Binding a Helix and Its Neighboring Loops on an AbiEi Domain

A site that mixes nonpolar side chains with charged groups and exposed backbone poses a double problem: a binder must cover the greasy surface while compensating any polar group it takes out of water. The target here was a transcriptional regulator from Burkholderiaceae containing an AbiEi antitoxin N-terminal domain. Its site combined methionine, tryptophan and leucine with glutamines, arginines and loop backbone.

Target sequence: MSNRTVQRLMQESRRGHPVDSGQLRQMGISVALAAHMVRSGWLQRLSQGVYLLTGDTPTRDGSIAYLTRRIAGLHVGGKTALAWQGVRHNIAFREKVVLWGQKPYRIPSWVGQHLAYSFQTTSLFDNDLPYDRGLKPLPAGDPEVKVSVPERAILELASDIGKGQSLEEASHLSAGLRNLRADVLDEFLGHCHRVKVIRLVRDLGREADFAWARGLQKHVERLGAGTRWSNQTKNGRITLKPE

Starting minibinder, 77 residues: MEERLREAKRRLREMGEGMSLEEVKRLFDRFLDEIPRLFEELKRSGPSGEEIKRFFRAFREVRDLFEEIIQRKKAQQ

The predicted pose of the binder on its target:
């Protein structure tokens, strides 16, 4: 085994960030060589094709960065995104990290051993909005960990109401959102095809008497103008009465 | 074995400020070249899993210090 190959691995691997076979190949480490490195004690295998330097342990950010490379659109969303941007400062307890992604994915069990998370793939937006709109790393955060901007995150929070997210907690979180950028929020709401979500965001902002909530009725009317909203789910039809 | 790495970290912290960027990079390369030999030496001693973990932890601490010094010196140029 070449000292240069080991040297590259040790120089380029980041603490707590698993590497996949593709990343190892870019370092000159074939699948066969990776298997040898596992047997010789340089690497541990976390799951098929996923490795970590021996003695290391996946971190929160390293686990999310791994998922970002495997899951289209993977990001931190909902109330976690709001909390990380100062709405609910210093969440020191082991609350689940709310993750969102474009498509279902079978997340390896080792992720759950090091990260409490929920994973949402609910479709919120039409196809005209790029899925990565409003997804950015935080300035002091891991560059491979994308986080929803607050204007997107409030829609994600609203989507979770009634699915394990209480209205009371969502109202508390929303009370910190006085300064949402109305034009950015309008963009997300204009592309949102879930009238439940639009109505909840409007109502959360109205409860707090925020300026940005006063212009949202047009988005509700766009989806429900003259017709009842209905949507078919796995468990049957959900109907919101006309307003 | 981890003690040798801790001593290397201490010396790097003491000397690194006075080294040029290129000198630090050369030292880092030598450090990385030595690690495979040190690990083979450790393996021949019949180490526990905890001893192996401590070796890699000590290695990462030295690597992180090298990277910190290099980034600081790049920012000065």
């Amino acid at each position: 085994m070449s000292n240069r190959t080991v040297q590259r691995l040790m120089q380029e691997s980041r603490r707590g960030h698993p590497v996949d076979s593709g990343q190892l190949r870019q370092m000159g480490i074939s699948v066969a060589l990776a298997a040898h490195m596992v047997r010789s004690g340089w690497l541990q295998r976390l799951s098929q094709g996923v490795y970590l330097l021996t003695g290391d342990t996946p971190t929160r950010d390293g686990s999310i960065a791994y998922l970002t490379r495997r899951i289209a659109g993977l990001h931190v969303g909902g109330k976690t995104a709001l909390a990380w941007q100062g709405v609910r400062h210093n969440i020191a307890f082991r609350e689940k990290v709310v993750l969102w992604g474009q498509k279902p994915y079978r997340i390896p069990s080792w992720v759950g051993q090091h990260l409490a998370y929920s994973f949402q793939t609910t479709s919120l937006f039409d196809n005209d909005l790029p899925y990565d709109r409003g997804l950015k790393p935080l300035p002091a955060g891991d560059p491979e960990v994308k986080v929803s901007v607050p204007e997107r995150a409030i829609l994600e929070l609203a989507s979770d109401i009634g699915k394990g997210q209480s209205l009371e907690e969502a109202s508390h979180l929303s009370a910190g959102l006085r300064n949402l950028r109305a034009d950015v929020l309008d963009e997300f709401l204009g592309h949102c095809h879930r009238v439940k979500v639009i109505r909840l965001v409007r109502d959360l902002g109205r409860e707090a008497d925020f300026a940005w909530a006063r212009g949202l009725q047009k988005h509700v009317e766009r989806l429900g103008a003259g017709t009842r909203w209905s949507n078919q789910t796995k468990n049957g039809r959900i109907t919101l009465k006309p307003e | 074995m981890e003690e040798r790495l801790r001593e290397a970290k201490r010396r790097l912290r003491e000397m690194g400020e006075g080294m040029s960027l290129e000198e630090v990079k050369r030292l880092f390369d030598r450090f990385l070249d030595e690690i495979p030999r040190l690990f083979e030496e450790l393996k021949r001693s019949g180490p526990s899993g905890e001893e192996i973990k401590r070796f890699f932890r000590a290695f990462r601490e030295v690597r992180d210090l090298f990277e910190e010094i290099i980034q600081r010196k790049k920012a000065q140029q």

The binder faced the site with its second and third helices. All structures and effects on binding were computed, and none was tested experimentally. Each trial altered the working design, meaning the best design up to that point, and its replacements were carried forward only where stated.

Trial 1, F28→M/K43→I in helix 2, was predicted to weaken binding greatly. Binder F28 had rested against target Q11, and binder K43 had hydrogen-bonded to the backbone of target S40. The variant could not be placed reliably on the target. Isoleucine's side chain cannot donate that bond, but losing the aromatic ring may also have mattered.

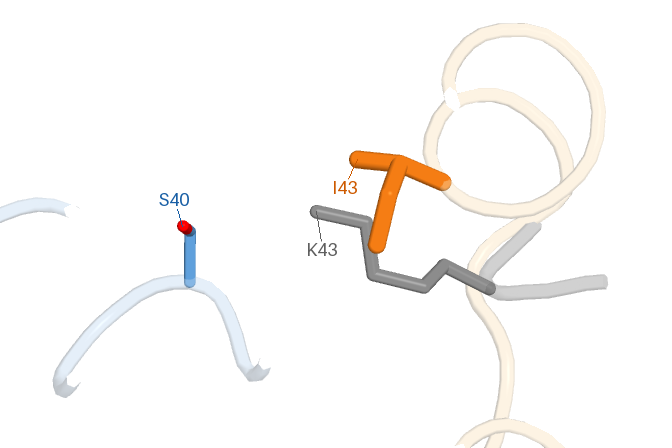
K43→I is shown beside target S40, with the old side chain gray, the new one orange and the target blue. Throughout, dashed lines are the polar contacts of just the one model drawn; the description keeps to bonds found in a majority of the models.

Trial 2 introduced D29→E/L32→A and was predicted to be very harmful. In helix 2, D29 had hydrogen-bonded to target Q7, while L32 lay across target Q7 and Q11. No dependable arrangement emerged for the new complex. Lengthening the acid may have spoiled its geometry, and alanine would cover much less surface than leucine.

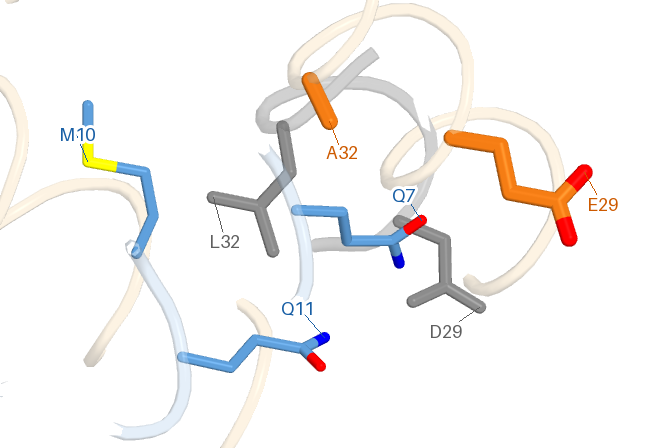
L32→A and D29→E are shown with target Q7, M10 and Q11.

In trial 3, F28→Q/I35→Y was predicted to diminish binding sharply. Binder F28 had contacted target Q11, and I35, further along helix 2, had sat against target M10 and W42. The variant's placement was uncertain. A bulky tyrosine with a polar tip may have fitted poorly on this nonpolar patch, though its effect could not be separated from the glutamine's.

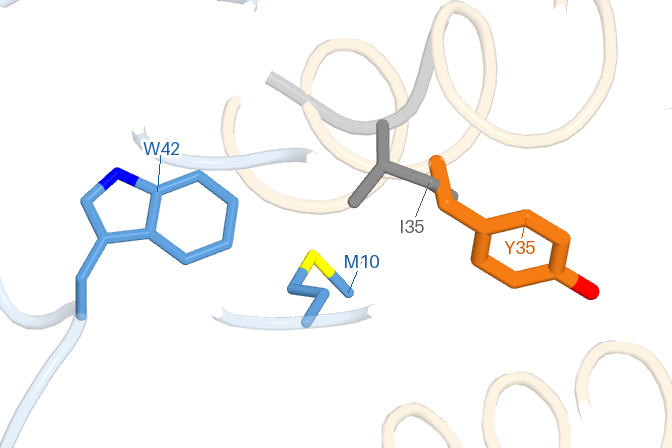
I35→Y is shown with target M10 and W42.

Trial 4, D33→T/F56→Y, was predicted to weaken binding severely. D33 in helix 2 had only grazed target N3 and Q7, whereas F56 in helix 3 had nestled against target W42, L53 and T54. Modeling gave no trustworthy complex. One plausible cause was the added tyrosine hydroxyl, which needs both room and a hydrogen-bond partner when buried.

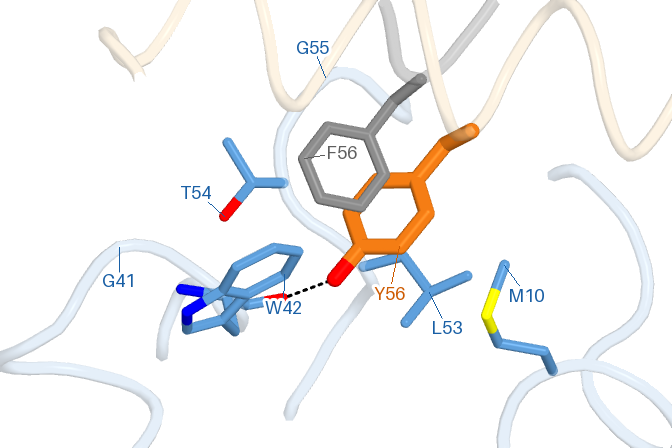
F56→Y is shown among target M10, W42, L53 and T54.

Trial 5, R60→F/E61→D in helix 3, was predicted to strengthen binding. Binder R60 had hydrogen-bonded to the backbone of target G55 and touched target D56, but its positive charge lay near that of target R15. Phenylalanine gave up the bond and lay against target R15, L53 and D56. Binder E61 had lacked a steady partner, while the shorter aspartate formed a salt bridge with target R15. Exchanging repulsion for attraction probably outweighed the losses, which included binder F59's contact with target L53 and a bond from binder R63 to target S13. Both replacements entered the working design.

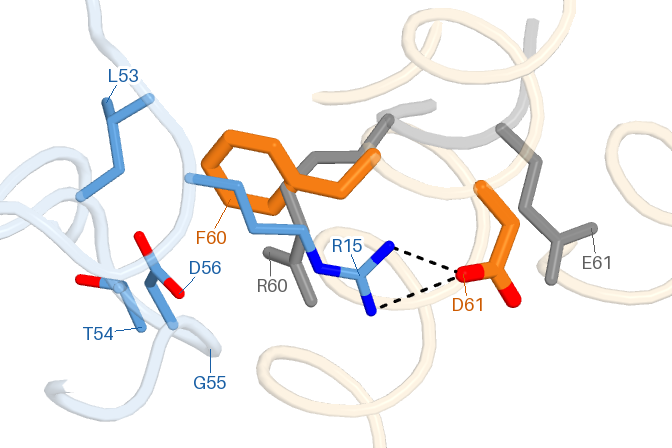
R60→F and E61→D are shown with target R15, L53, G55 and D56.

In trial 6, K53→M/R63→Y was predicted to be strongly harmful. In helix 3, K53 had contacted target G55, and R63 had hydrogen-bonded to the backbone of target M10 and S13. The variant had no credible binding position. Arginine can donate bonds to several carbonyls where a helix ends, a role that tyrosine probably could not fill.

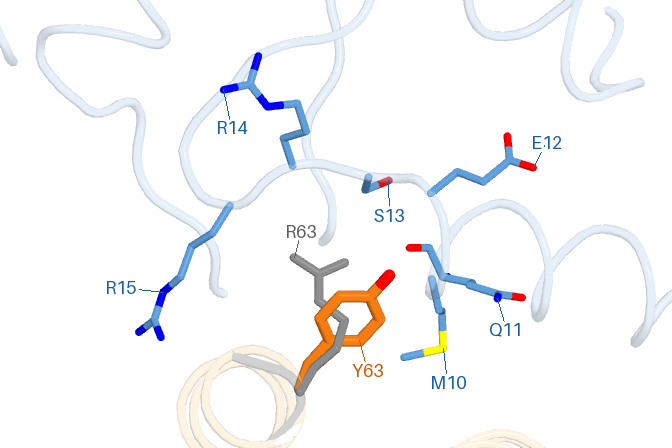
R63→Y is shown near target M10 through R15, with the variant laid onto the earlier design's pose.

Trial 7 combined R57→L/R63→T and was predicted to diminish binding. Binder position 57 stayed peripheral, brushing target R15 before and target G55 afterward. Threonine at 63 lost the backbone bonds to target M10 and S13, presumably because it was too short. The salt bridge from binder D61 to target R15 also disappeared.

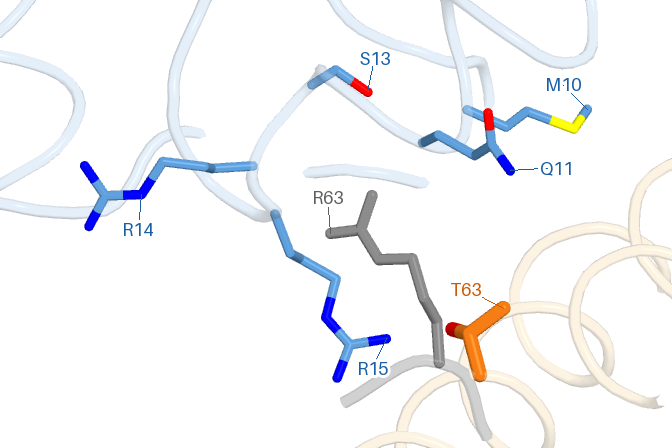
R63→T is shown with target M10, Q11, S13, R14 and R15.

Trial 8, K43→E/E67→R, was predicted to boost binding greatly. Binder position 43 exchanged its bond to the backbone of target S40 for contact with target W42. In helix 3, E67 had scarcely reached target Q11, but arginine hydrogen-bonded to that residue's backbone, as suits a long donor. Helix 2 also changed partners: I35 gained target V6 and Q7, F39 traded target G41 for M1, and P36 left target W42. The benefit may have come from either replacement or from this broader adjustment. Both were carried forward.

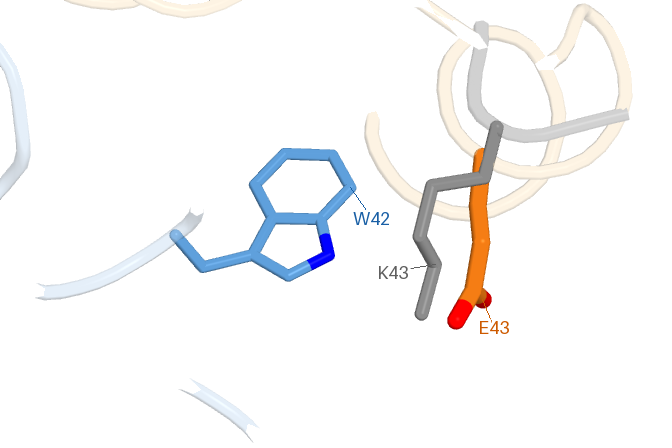
K43→E is shown beside target W42, with the old binder laid onto the new pose.

In trial 9, E43→N/R63→Y was predicted to weaken binding drastically. Binder E43 had leaned on target W42, and binder R63 had bonded to the backbone of target M10, Q11 and S13. As in trial 6, a variant with tyrosine at 63 could not be positioned with confidence. The repetition cast suspicion on tyrosine, although it was never tried alone.

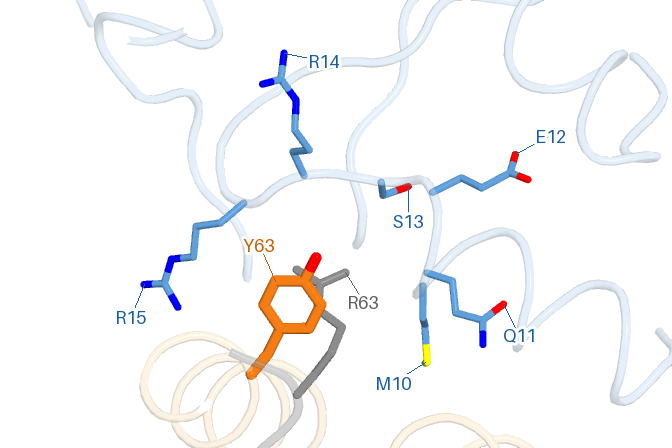
R63→Y is shown against the target segment from M10 to R15.

Trial 10, E43→V/D61→R, was predicted to be very harmful. Valine lost the glutamate's contact with target W42 and found no steady substitute. At binder position 61, the salt bridge with target R15 gave way to a glancing contact. Reversing the charge plausibly brought back the kind of repulsion removed in trial 5.

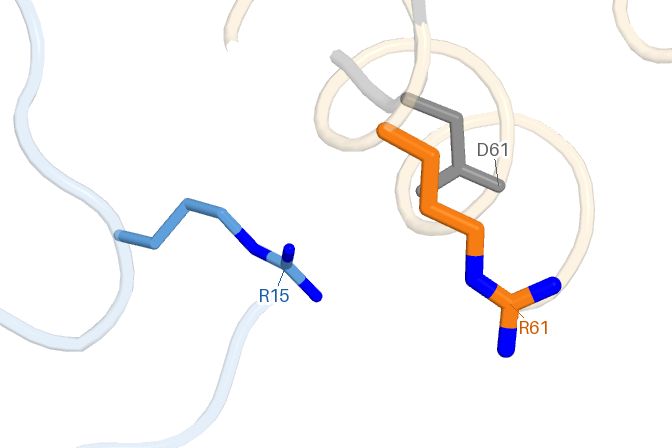
D61→R is shown beside target R15.

Trial 11 introduced F56→V/R63→K and was predicted to weaken binding. Binder F56 had spanned target M10, W42, L53 and T54, of which valine reached only L53. Lysine preserved arginine's bonds to the backbone of target M10, Q11 and S13. The missing ring therefore seemed the likelier cause, though this did not establish that lysine was an equal substitute.

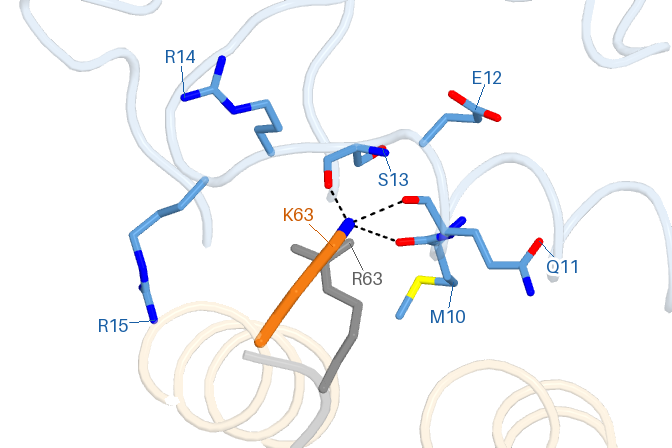
R63→K is shown with target M10 through R15.

In trial 12, E43→Q/I52→L was predicted to diminish binding greatly. Glutamine left target W42 and hydrogen-bonded to the backbone of target S40, as the original lysine had. I52 in helix 3 had fitted against target G41, W42 and T54, whereas leucine merely skimmed T54. Binder I35 and F39 also lost the contacts gained in trial 8. Replacements that conserve size can still change hydrogen bonding or branching, and either may have mattered here.

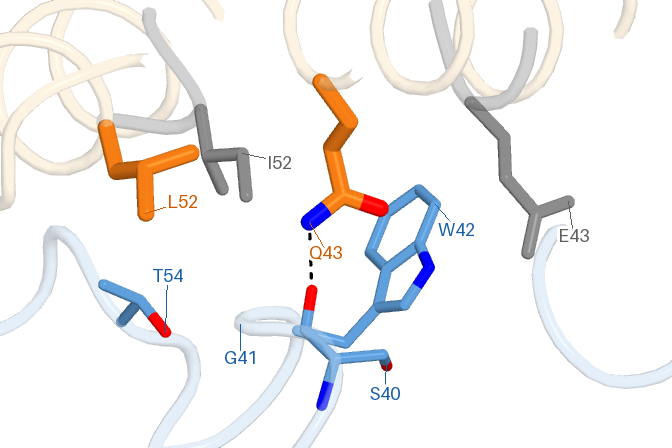
I52→L and E43→Q are shown with target S40, G41, W42 and T54.

Trial 13, E43→T/R67→V, was predicted to weaken binding sharply. Threonine lost target W42 and made only faint contact with target S40, while valine lost the backbone bond to target Q11. The binder shifted, and its I35 left target V6 and Q7. Both short, branched side chains apparently lacked the reach of their predecessors.

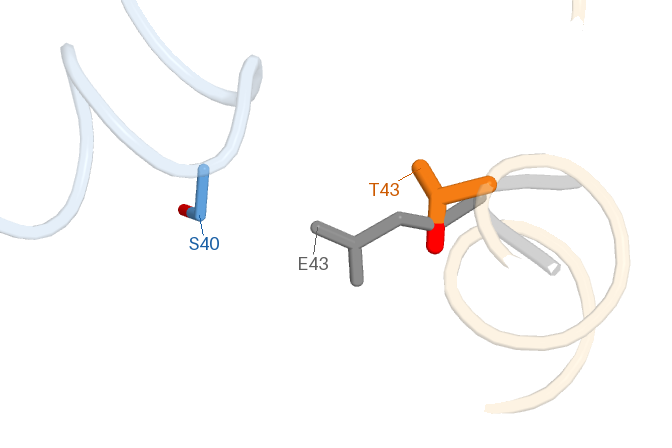
E43→T is shown near target S40, with the old binder laid onto the new pose.

Trial 14 paired P36→I/K53→N and was predicted to be highly harmful. P36 in helix 2 had met target N3 and Q7, and isoleucine instead met target N3, V6, M10 and W42. Binder K53 had rested on target G55, while asparagine only brushed target T54 and G55. The binder moved, separating its I35 from target V6 and Q7 and its F39 from target M1. The larger residue at 36 may have gained local contact at the expense of the whole helix's fit.

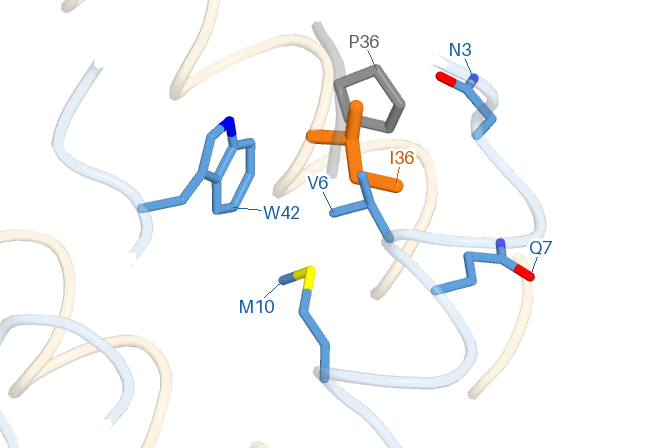
P36→I is shown with target N3, V6, Q7, M10 and W42, with the old binder laid onto the new pose.

In trial 15, E40→Y/K53→S was predicted to be helpful. E40 in helix 2 had hardly contacted target N3, whereas tyrosine lay against target V6 and hydrogen-bonded to the backbone of target M1. This spot seemed to offer a use for both a ring and a polar group. At binder position 53, serine contacted target T54 in place of G55, and the backbone of binder L32 gained a bond to target Q7. Neither replacement was isolated, and both joined the working design.

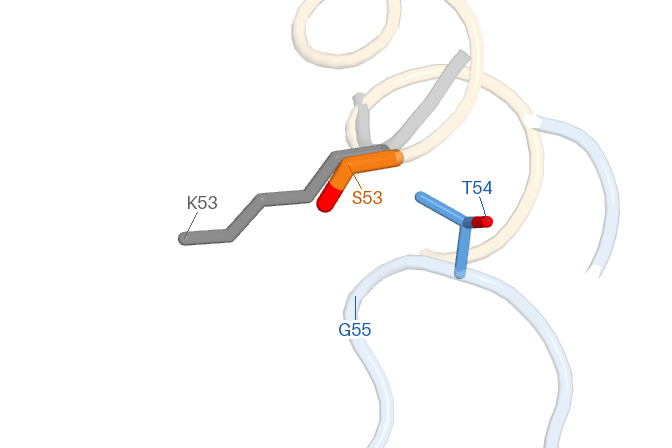
K53→S is shown with target T54 and G55.

Trial 16, E43→Q/D61→Q, was predicted to diminish binding severely. Glutamine at 43 again turned from target W42 to the backbone of S40, and binder I35 again lost target V6 and Q7. Glutamine at 61 stayed marginally in touch with target R15 but, being neutral, could not keep the salt bridge. Amides appeared to be poor substitutes for at least one of these acids.

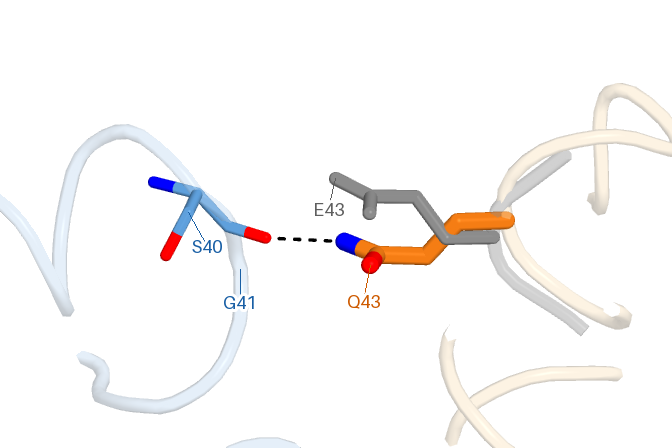
E43→Q is shown with target S40 and G41, with the old binder laid onto the new pose.

Trial 17 introduced L42→G/D64→N and was predicted to be harmful. L42 in helix 2 had pressed against target W42, which glycine scarcely reached. D64 in helix 3 had formed a salt bridge with target R15, while asparagine had no lasting partner. Lost packing and lost charge were both plausible causes, and glycine may also have loosened the helix.

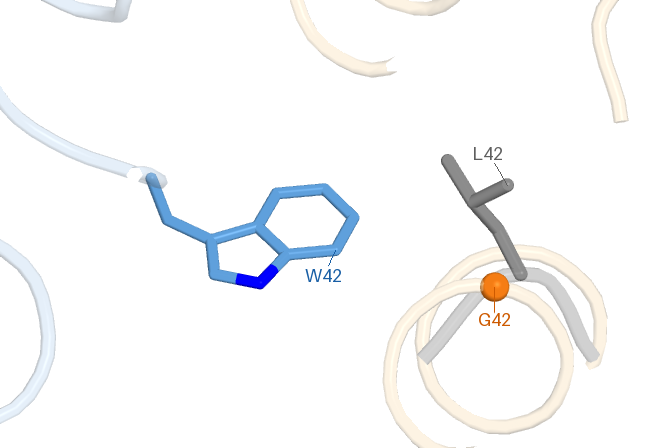
L42→G is shown beside target W42.

In trial 18, L32→V/F39→N was predicted to weaken binding greatly. Valine retained leucine's contact with target Q11 and its backbone-mediated bond to target Q7. Binder F39 had covered target M1, V6 and W42, but asparagine kept only W42. Putting a small amide over this nonpolar surface seemed the larger cost, though the valine could have contributed.

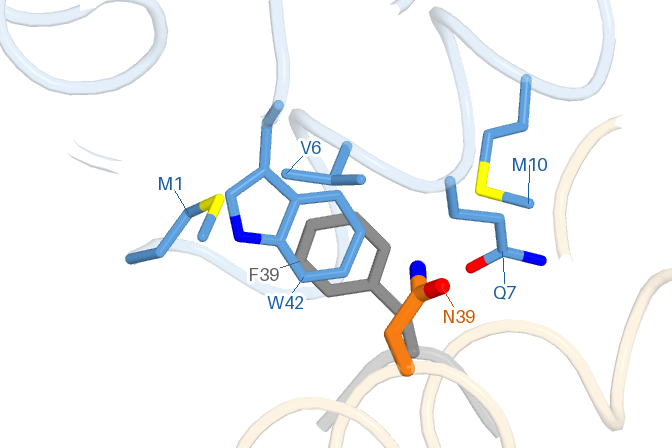
F39→N is shown with target M1, V6, Q7, M10 and W42.

The best design overall came from trial 15. It carried E40→Y/K43→E/K53→S/R60→F/E61→D/E67→R, had a confidently modeled interface, and was predicted to bind far more strongly than the starting design.

Final sequence: MEERLREAKRRLREMGEGMSLEEVKRLFDRFLDEIPRLFYELERSGPSGEEISRFFRAFFDVRDLFREIIQRKKAQQ

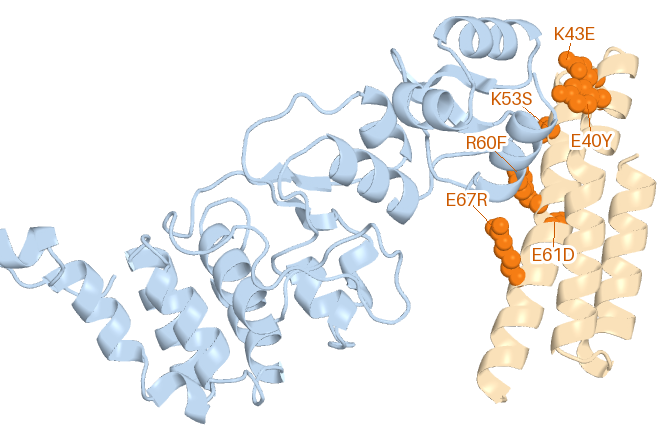
The final complex is shown with the target pale blue, the binder pale orange and the side chains that differ from the start as orange spheres.

For this target, the predictions favored a closely fitted nonpolar center. Binder I35, F39, L42, I52, F56 and F60 covered the surface around target V6, M10, W42 and L53, while binder L32 and P36 followed the target's helix. Variants that shrank the rings at 39 or 56, placed tyrosine at 35 or 56, or reshaped 36 or 52 fared worse. Tyrosine was accommodated at 40, where it found a backbone partner.

Around that center, the predictions favored acids at binder 61 and 64 facing target R15, and long hydrogen-bond donors at 63 and 67 reaching the backbone of target M10, Q11 and S13. At 43 they favored glutamate lying against target W42, a preference the contacts only partly explained. Because replacements always came in pairs, each preference remained an inference. The choices to avoid, by these predictions, were positive charge beside target R15, short side chains where the backbone had to be reached, and added bulk that displaced helix 2.